Reading a Nanobody's Interface with Ribosomal Protein L17

Our target is bacterial 50S ribosomal protein L17: MRHRKKRHLRGGRDRRRHELRALVTALVLYEKIETTAARARLARAKAERLITRAKKLDLAARRAILRDLPRQATRKIFEVLAPRYQTRPGGYVRIAHAGHFKDGTKKVLLELIQ

The starting design is a nanobody: QVQLQESGGGLVQAGGSLRLSCTASGRTFNKYIMGWFRQAPGKEREFVATVKPVFGSTDYADSVKGRFTISRDNAKNTVYLQMNSLKPEDTAVYYCAAVRVYRANRRENFDYWGQGTQVTVSS

Here is the predicted structure of the unmutated complex.
């Protein structure tokens, strides 16, 4: 119960949600970004779920994705990415080793498949 | 499949305005990019405007930017072309067109077309 009831634990979850949102936004807009392996796996899972949902091209999907992402990224998902991946059942994002950051943390490349 | 029917054409003086409408039959209007094209006598059909579903992003030929506005009403399965500041060179048969969003690789590749409506702009 400590983790769920403490304000700094809720703040941490909110902060992580904002960070994940920013990472998915960057992936959608730039299509190739660098991050840590743990963050990459979370961002890939979320990005792939959102893209799959957007392939339906309906207003319910638009509303749901706008709750998660800014309008610019949501528009690109619907108008660029969903059409790109219409015939692909999943697996729109890949992760590859990309060396290390300056602090020694392992770096991966997170990339939308062309 | 979708069937398209245009309306709203006519004769108008230069500087005037006209609004074209195009009604689409079918249940999947949200899955189509809608567009307007035009063809003047003796000329090739040319792109005028498109509007994408869901987010509604628009695109316009340079010759009509700032004067024409495309819009869509998904509840009525209808796309509109508001034409302002009309010029004699806008005289043409205007065609409504549709393409499935996943087939839209190029500005000009549309699969479904209406019968056309005449717009004549007098000097």
């Amino acid at each position: 119960m400590r983790h769920r009831k403490k304000r700094h634990l809720r703040g941490g979850r909110d902060r992580r949600r904002h960070e994940l949102r920013a990472l998915v936004t960057a992936l959608v807009l730039y299509e190739k970004i660098e991050t840590t392996a743990a963050r990459a796996r979370l961002a890939r899972a979320k990005a792939e779920r959102l893209i799959t949902r957007a392939k339906k091209l309906d207003l319910a999907a638009r509303r749901a994705i706008l709750r998660d992402l800014p309008r610019q990224a949501t528009r690109k998902i619907f108008e660029v990415l969903a059409p790109r991946y219409q015939t692909r059942p999943g697996g729109y994002v890949r992760i590859a080793h990309a060396g290390h950051f300056k602090d020694g943390t392992k770096k991966v490349l997170l990339e939308l498949i062309q | 499949q979708v069937q398209l029917q245009e309306s709203g054409g006519g004769l108008v003086q230069a500087g005037g305005s006209l609004r074209l409408s195009c009604t689409a039959s079918g249940r999947t209007f949200n899955k189509y990019i809608m567009g307007w094209f035009r063809q003047a006598p003796g000329k090739e059909r040319e792109f005028v405007a498109t509007v994408k579903p869901v987010f509604g992003s628009t695109d316009y030929a340079d010759s009509v930017k700032g004067r024409f506005t495309i819009s869509r009403d998904n509840a009525k399965n209808t796309v509109y072309l508001q034409m302002n500041s009309l010029k004699p060179e806008d005289t043409a048969v205007y065609y409504c067109a549709a393409v499935r969003v996943y087939r839209a690789n190029r500005r000009e590749n549309f699969d479904y077309w209406g019968q056309g409506t005449q717009v004549t702009v007098s000097s």

Residues are numbered sequentially along each chain, without an antibody numbering scheme. Every structure and outcome here comes from computation, and none has been confirmed by experiment.

The nanobody sits against a largely helical patch. In its CDR2 loop, F55 lies among the target's R62, L66, R71, T74, R75, F78 and E79. Binder V54 packs against target L57, R62 and F78, with a backbone hydrogen bond to R62. Binder K52 rests on target E79, to which binder S57 hydrogen-bonds. From CDR3, V101 meets target P83 and Y102 meets target Q86. Each variant changes the incumbent, the best design so far.

Is it correct that F55M outperforms the incumbent, our starting design? Result: Incorrect; it is predicted to bind far worse. The model finds no convincing placement for the nanobody. Flexible methionine may, in this setting, anchor CDR2 less well than the ring nestled between target R62 and E79.

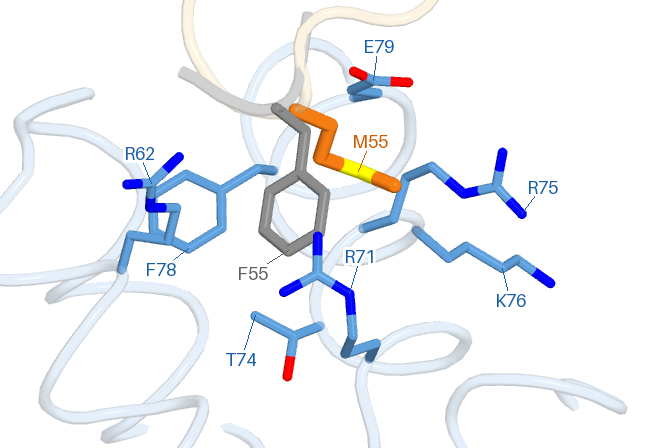
F55M on the earlier pose near target R62, R75, F78 and E79, with the old side chain gray, the new one orange and target residues blue. These views use one predicted model apiece and draw its polar contacts as dashes; the text goes by what most predictions agree on, which may be fewer bonds.

Would the binder bind better or worse after N30L? Result: Better, by prediction. In CDR1, asparagine only grazes target L57, whereas leucine packs against target L59. That hydrophobic pairing seems to outweigh binder F55 losing touch with target R62. We carry N30L forward.

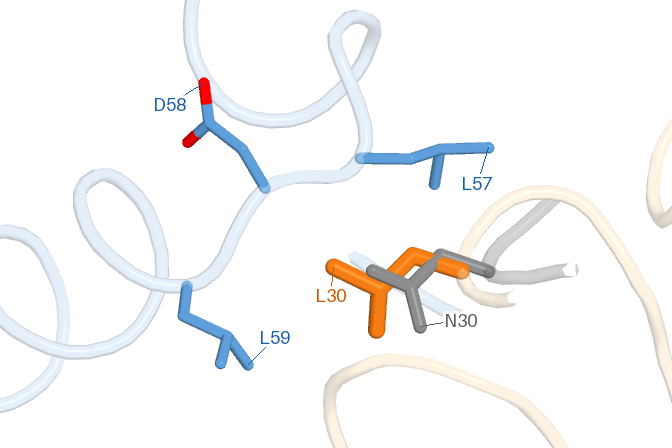
N30L beside target L57, D58 and L59.

Does G56Y bring about stronger binding? Result: No, predicted binding weakens sharply. This CDR2 glycine just brushes target E79, and with tyrosine no reliable complex emerges. The turn may need glycine's backbone freedom, or lack room for a ring.

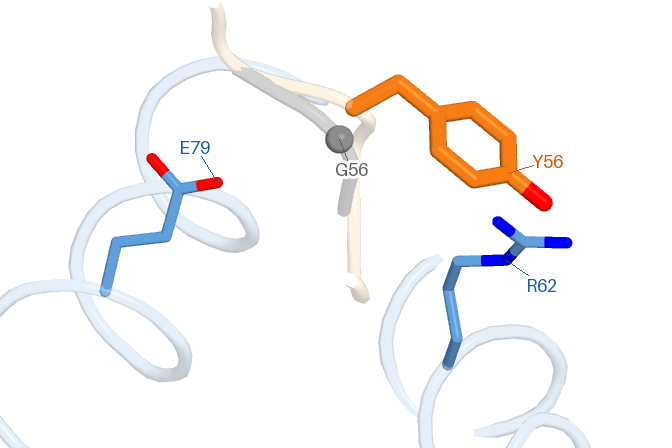
G56Y on the earlier pose, with target R62 and E79.

Can you tell me whether F55M, now alongside L30, binds more tightly or more loosely than the incumbent? Result: More tightly, in the model. Here phenylalanine touches target R71, T74, R75 and E79. Methionine keeps these, reaches R62 and F78, and makes a backbone hydrogen bond to R75, while binder S57 gains its own bond to R75. Perhaps, once L30 holds CDR1 in place, a pliable chain fits better than a ring. The same change can thus fare oppositely in two backgrounds. M55 joins the incumbent.

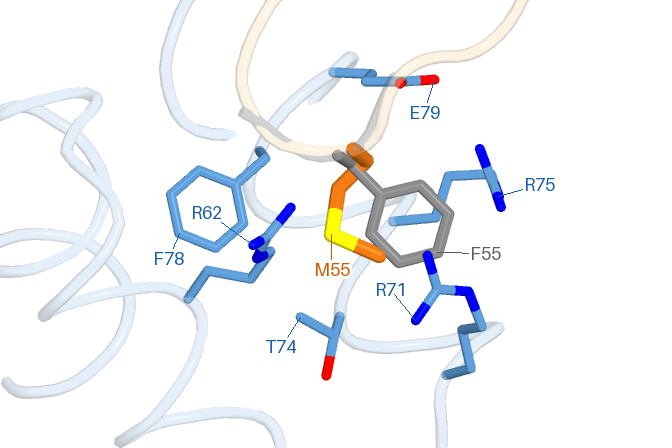
F55M among target R62, R71, T74, R75, F78 and E79.

Which binds more strongly, L30E or the incumbent? Result: The incumbent, by a wide predicted margin. Leucine's contact with target L59 gives way to no dependable pose. Glutamate probably suits neither that greasy partner nor the acidic D58 beside it.

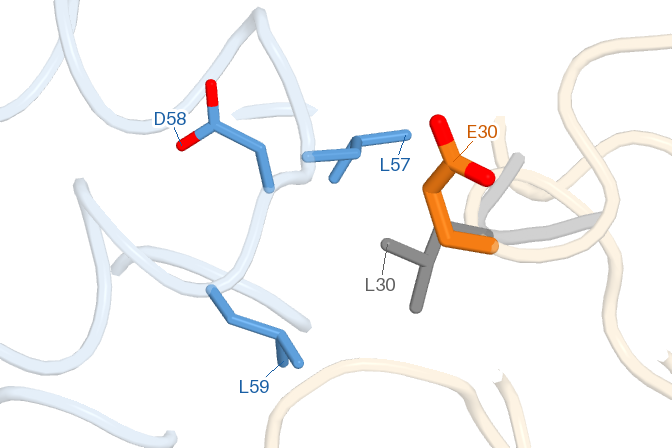
L30E on the earlier pose, near target L57, D58 and L59.

Does K52R+S57T+V101R+Y102R leave binding intact? Result: No, it is predicted to impair it severely. The original CDR2 pair engages target R75 and E79, and the CDR3 pair covers target L57, P83 and Q86. The variant has no credible placement. Added arginines may be unwelcome on so basic a target, but we cannot single out one change.

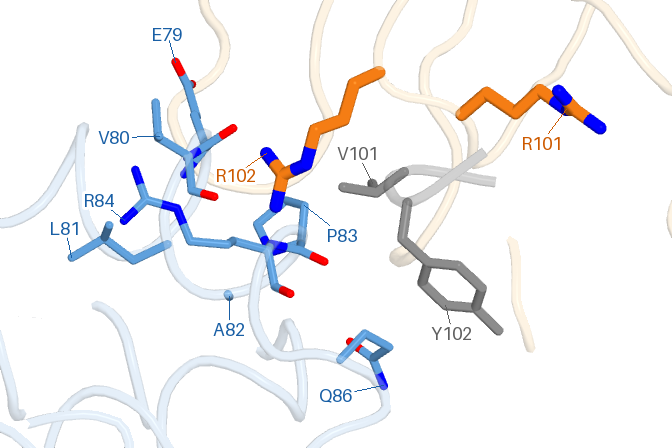
V101R and Y102R on the earlier pose, near target P83, R84 and Q86.

Is it correct that R106P outperforms the incumbent? Result: Incorrect; its computed binding is far poorer. Binder R106 has no lasting contact with the target, yet the model cannot settle the variant into place. Contacts do not explain this; proline may distort CDR3.

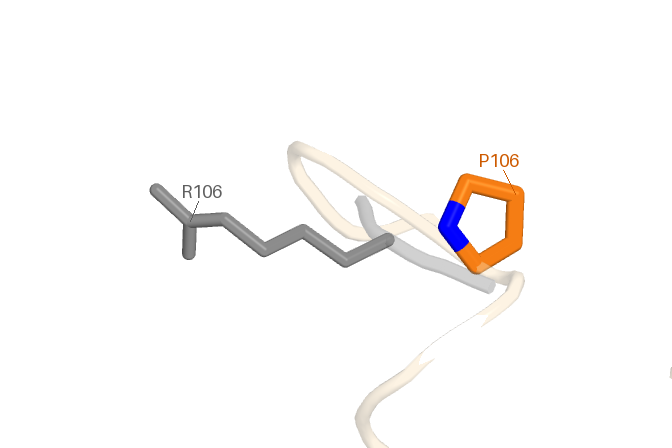
R106P on the earlier pose, with no target residue close enough to draw.

Would binding be better or worse after L30T+K31R+S57Y+V101L? Result: Much worse, the model suggests, with no trustworthy pose. Binder L30 normally packs on target L59, K31 on target L57, and V101 on target L57 and P83, while S57 bonds to target R75 and E79. With all three loops altered, the cause stays open.

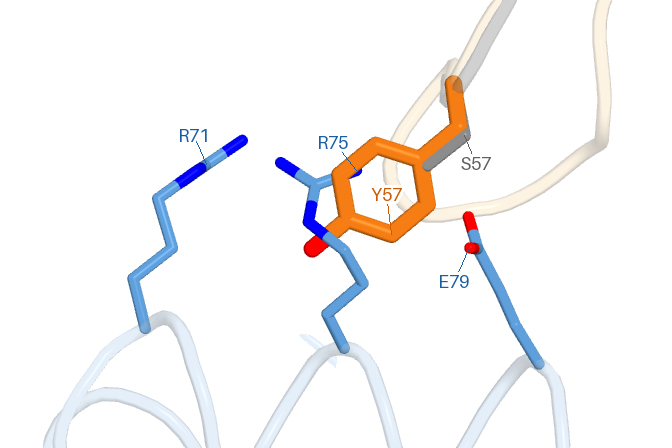
S57Y on the earlier pose, with target R71, R75 and E79.

Does T28E+L30S+K52M+M55F bring about stronger binding? Result: No, binding is expected to weaken greatly. Binder position 28 stays off the target, and M52 rests on target E79 as lysine did, though without the complementary charge. Serine at 30 lets go of target L59, and phenylalanine at 55 lacks methionine's contact with target F78 and backbone bond to R75. Any of these losses could contribute.

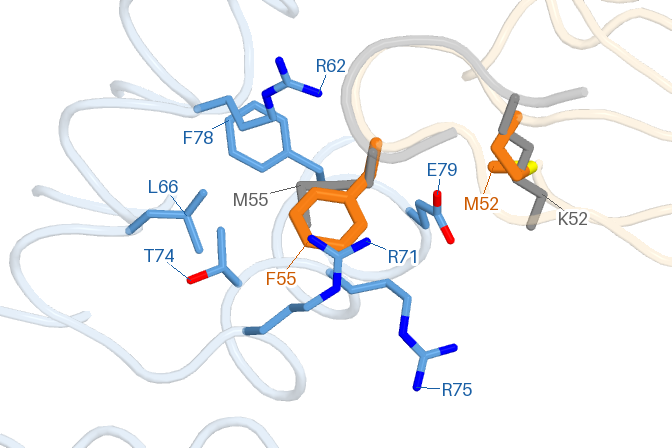
M55F and K52M with target R62, R75, F78 and E79.

Can you tell me whether S57E binds more tightly or more loosely? Result: Far more loosely, as modelled. Serine hydrogen-bonds to target R75 and E79, while glutamate yields no assured pose. It could in principle pair with R75, but its extra length and repulsion from E79 probably prevail.

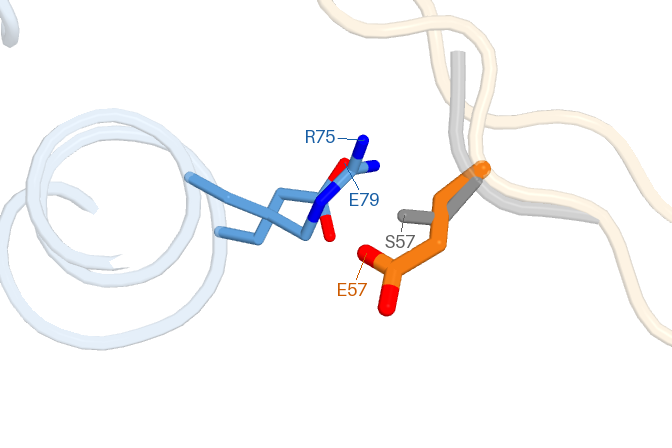
S57E on the earlier pose, beside target R75 and E79.

Which binds more strongly, V54Q or the incumbent? Result: The incumbent is predicted to be much stronger. Valine tucks against target L57, F78 and R62; with glutamine the docking becomes uncertain. A longer, polar side chain likely fits this mostly hydrophobic niche poorly.

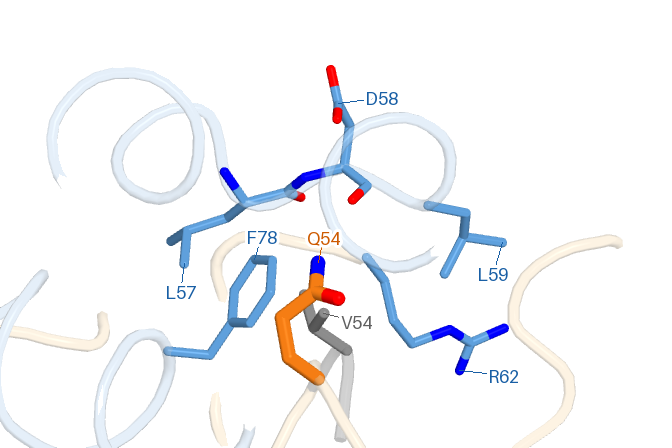
V54Q on the earlier pose, with target L57, R62 and F78.

Does L30I leave binding intact? Result: No, predicted binding falls steeply. Isoleucine still packs on target L59, so the contacts offer no explanation. Branching next to the backbone may alter the fit, which suggests that hydrophobicity alone is not enough here.

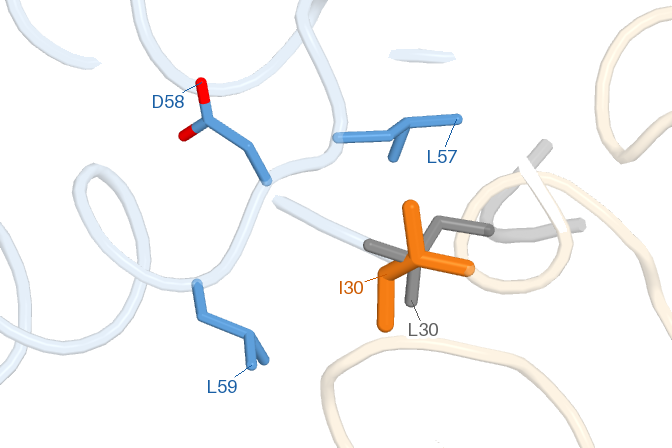
L30I beside target L57, D58 and L59.

Is it correct that P53I+V54K+G56L+S57N outperforms the incumbent? Result: Incorrect; it falls far behind in prediction and finds no clear pose. Binder P53 and G56 only skim the target, but V54 fills the niche by target F78 and S57 bonds to target R75 and E79. Rewriting this much of CDR2 may upset its shape and chemistry together.

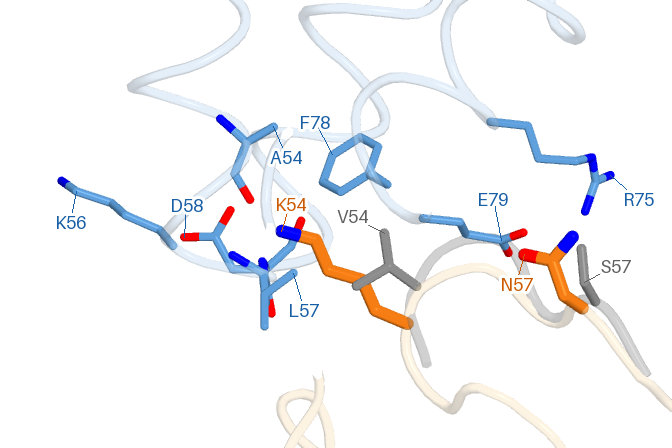
V54K and S57N on the earlier pose, with target L57, R75, F78 and E79.

Would binding be better or worse after I33V+P53L+R100Y+Y102W? Result: Better, according to the model. Binder V33, L53 and Y100 make no persistent target contact. Tryptophan at 102 keeps tyrosine's hold on target P83 and Q86 and extends to target L57. Binder L30 also gains target D58, although framework R72 now lies near the like-charged target R62. The broader ring is a plausible contributor, but the changes arrive together, and all four are carried forward.

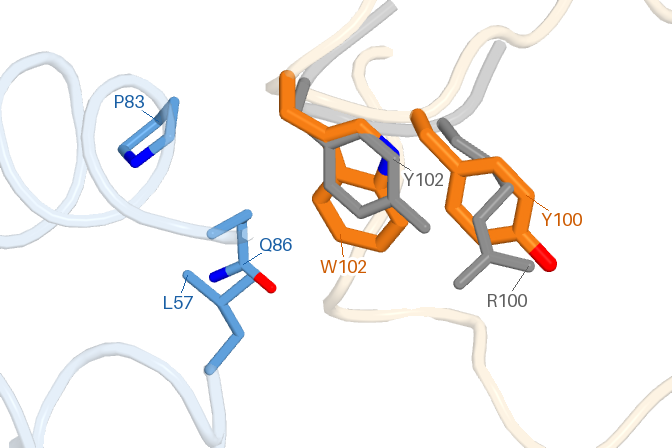
Y102W and R100Y with target L57, P83 and Q86.

Does L30N+K52R+W102Y+R106P bring about stronger binding? Result: No, computed binding is far weaker, and no firm pose remains. The variant replaces leucine against target D58 and L59, lysine against E79, and tryptophan against L57, P83 and Q86. It also includes the proline that fared badly alone, so the blame cannot be apportioned.

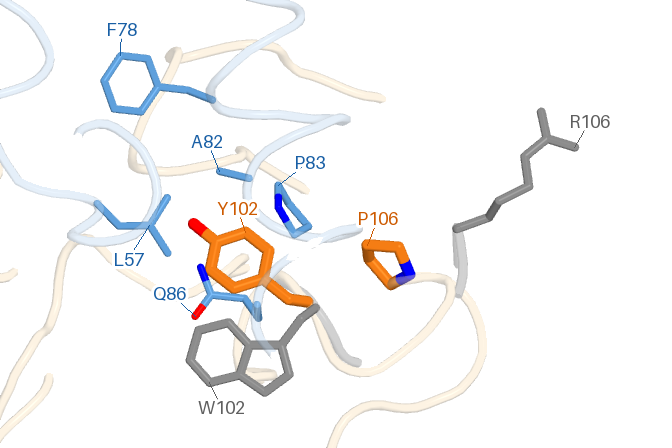
W102Y and R106P on the earlier pose, with target L57, P83 and Q86.

Can you tell me whether L30F+K52R+V54M+M55Y binds more tightly or more loosely? Result: Much more loosely, by prediction. Binder M54 adds target D58, but F30 loses it, R52 hardly reaches target E79, and Y55 gives up target R71, T74 and the backbone bond to R75. Binder S57 also loses its backbone bond to E79. Together, the bulkier residues seem to unseat CDR2.

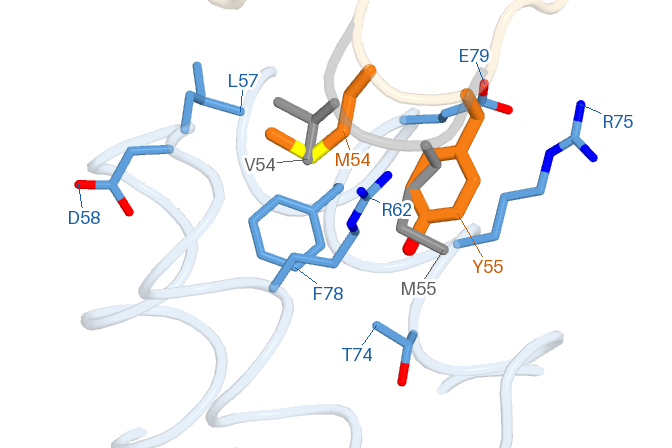
M55Y and V54M with target L57, R62, R75, F78 and E79.

Which binds more strongly, K52T+V54L+G56K+S57P or the incumbent? Result: The incumbent, with a large predicted lead; the variant's placement is unresolved. Binder K52 and S57 normally hold target E79, G56 skims it, and V54 packs by target F78. Proline has neither serine's hydroxyl nor its backbone NH, one possible cause among several.

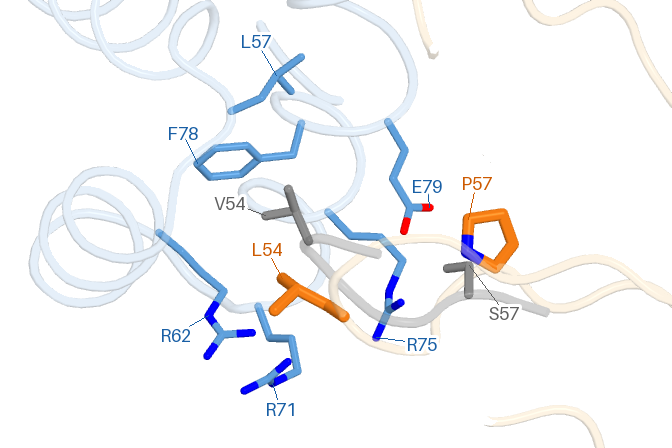
V54L and S57P on the earlier pose, with target L57, R75, F78 and E79.

Does W102F leave binding intact? Result: No, it is predicted to damage it badly. Tryptophan spans target L57, P83 and Q86, whereas phenylalanine keeps no stable contact, and binder V101 slips off P83 too. Tryptophan's breadth or its polar NH may matter, since tyrosine, also a ring with a polar group, did reach P83 and Q86.

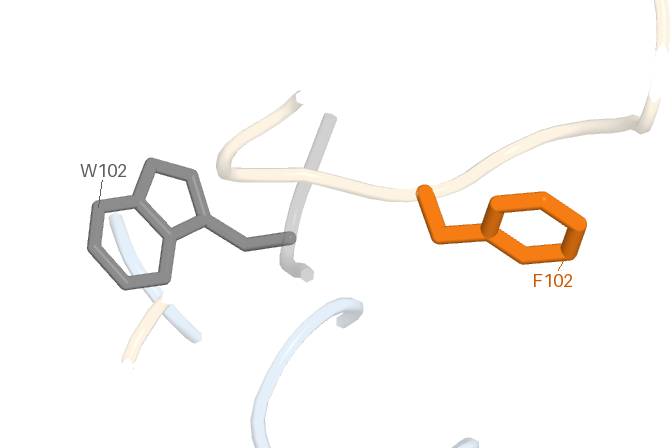
W102F, with the old binder laid onto the new pose and no target residue close enough to draw.

The best design overall is the start plus N30L+I33V+P53L+F55M+R100Y+Y102W, predicted to bind far better than the start and with a confidently modelled interface: QVQLQESGGGLVQAGGSLRLSCTASGRTFLKYVMGWFRQAPGKEREFVATVKLVMGSTDYADSVKGRFTISRDNAKNTVYLQMNSLKPEDTAVYYCAAVYVWRANRRENFDYWGQGTQVTVSS

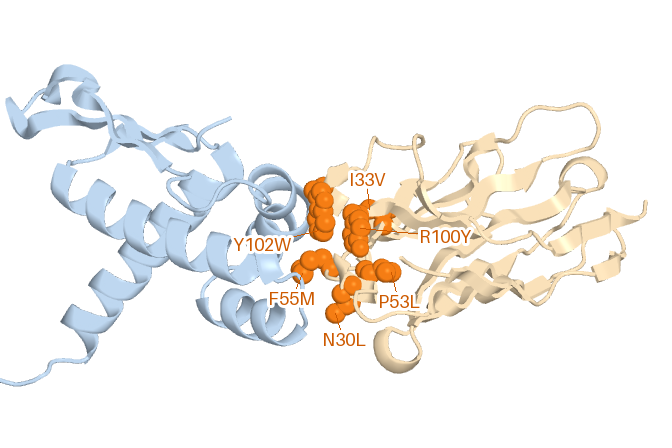
The whole final complex, with the target pale blue, the binder pale orange and side chains that differ from the start as orange spheres.

What, then, does this target want? The predictions favor nonpolar side chains of particular shapes around its L57, L59, F78 and P83. On the binder, that means leucine at 30 against target D58 and L59, compact valine at 54 by target L57 and F78, and tryptophan at 102 across target L57, P83 and Q86. Methionine at 55 is favored along the target's R71 to E79 stretch, though only with L30 present. Target R75 and E79 suit a small hydrogen-bonding serine at 57, with glycine before it. Binder K31, K52 and V101 complete the interface, but are never tested singly.

The predictions disfavor glutamate at binder positions 30 and 57, glutamine at 54, tyrosine at 56 and proline at 106. They also warn against assuming that similar residues are interchangeable: both isoleucine at 30 and phenylalanine at 102 are computed to bind far worse.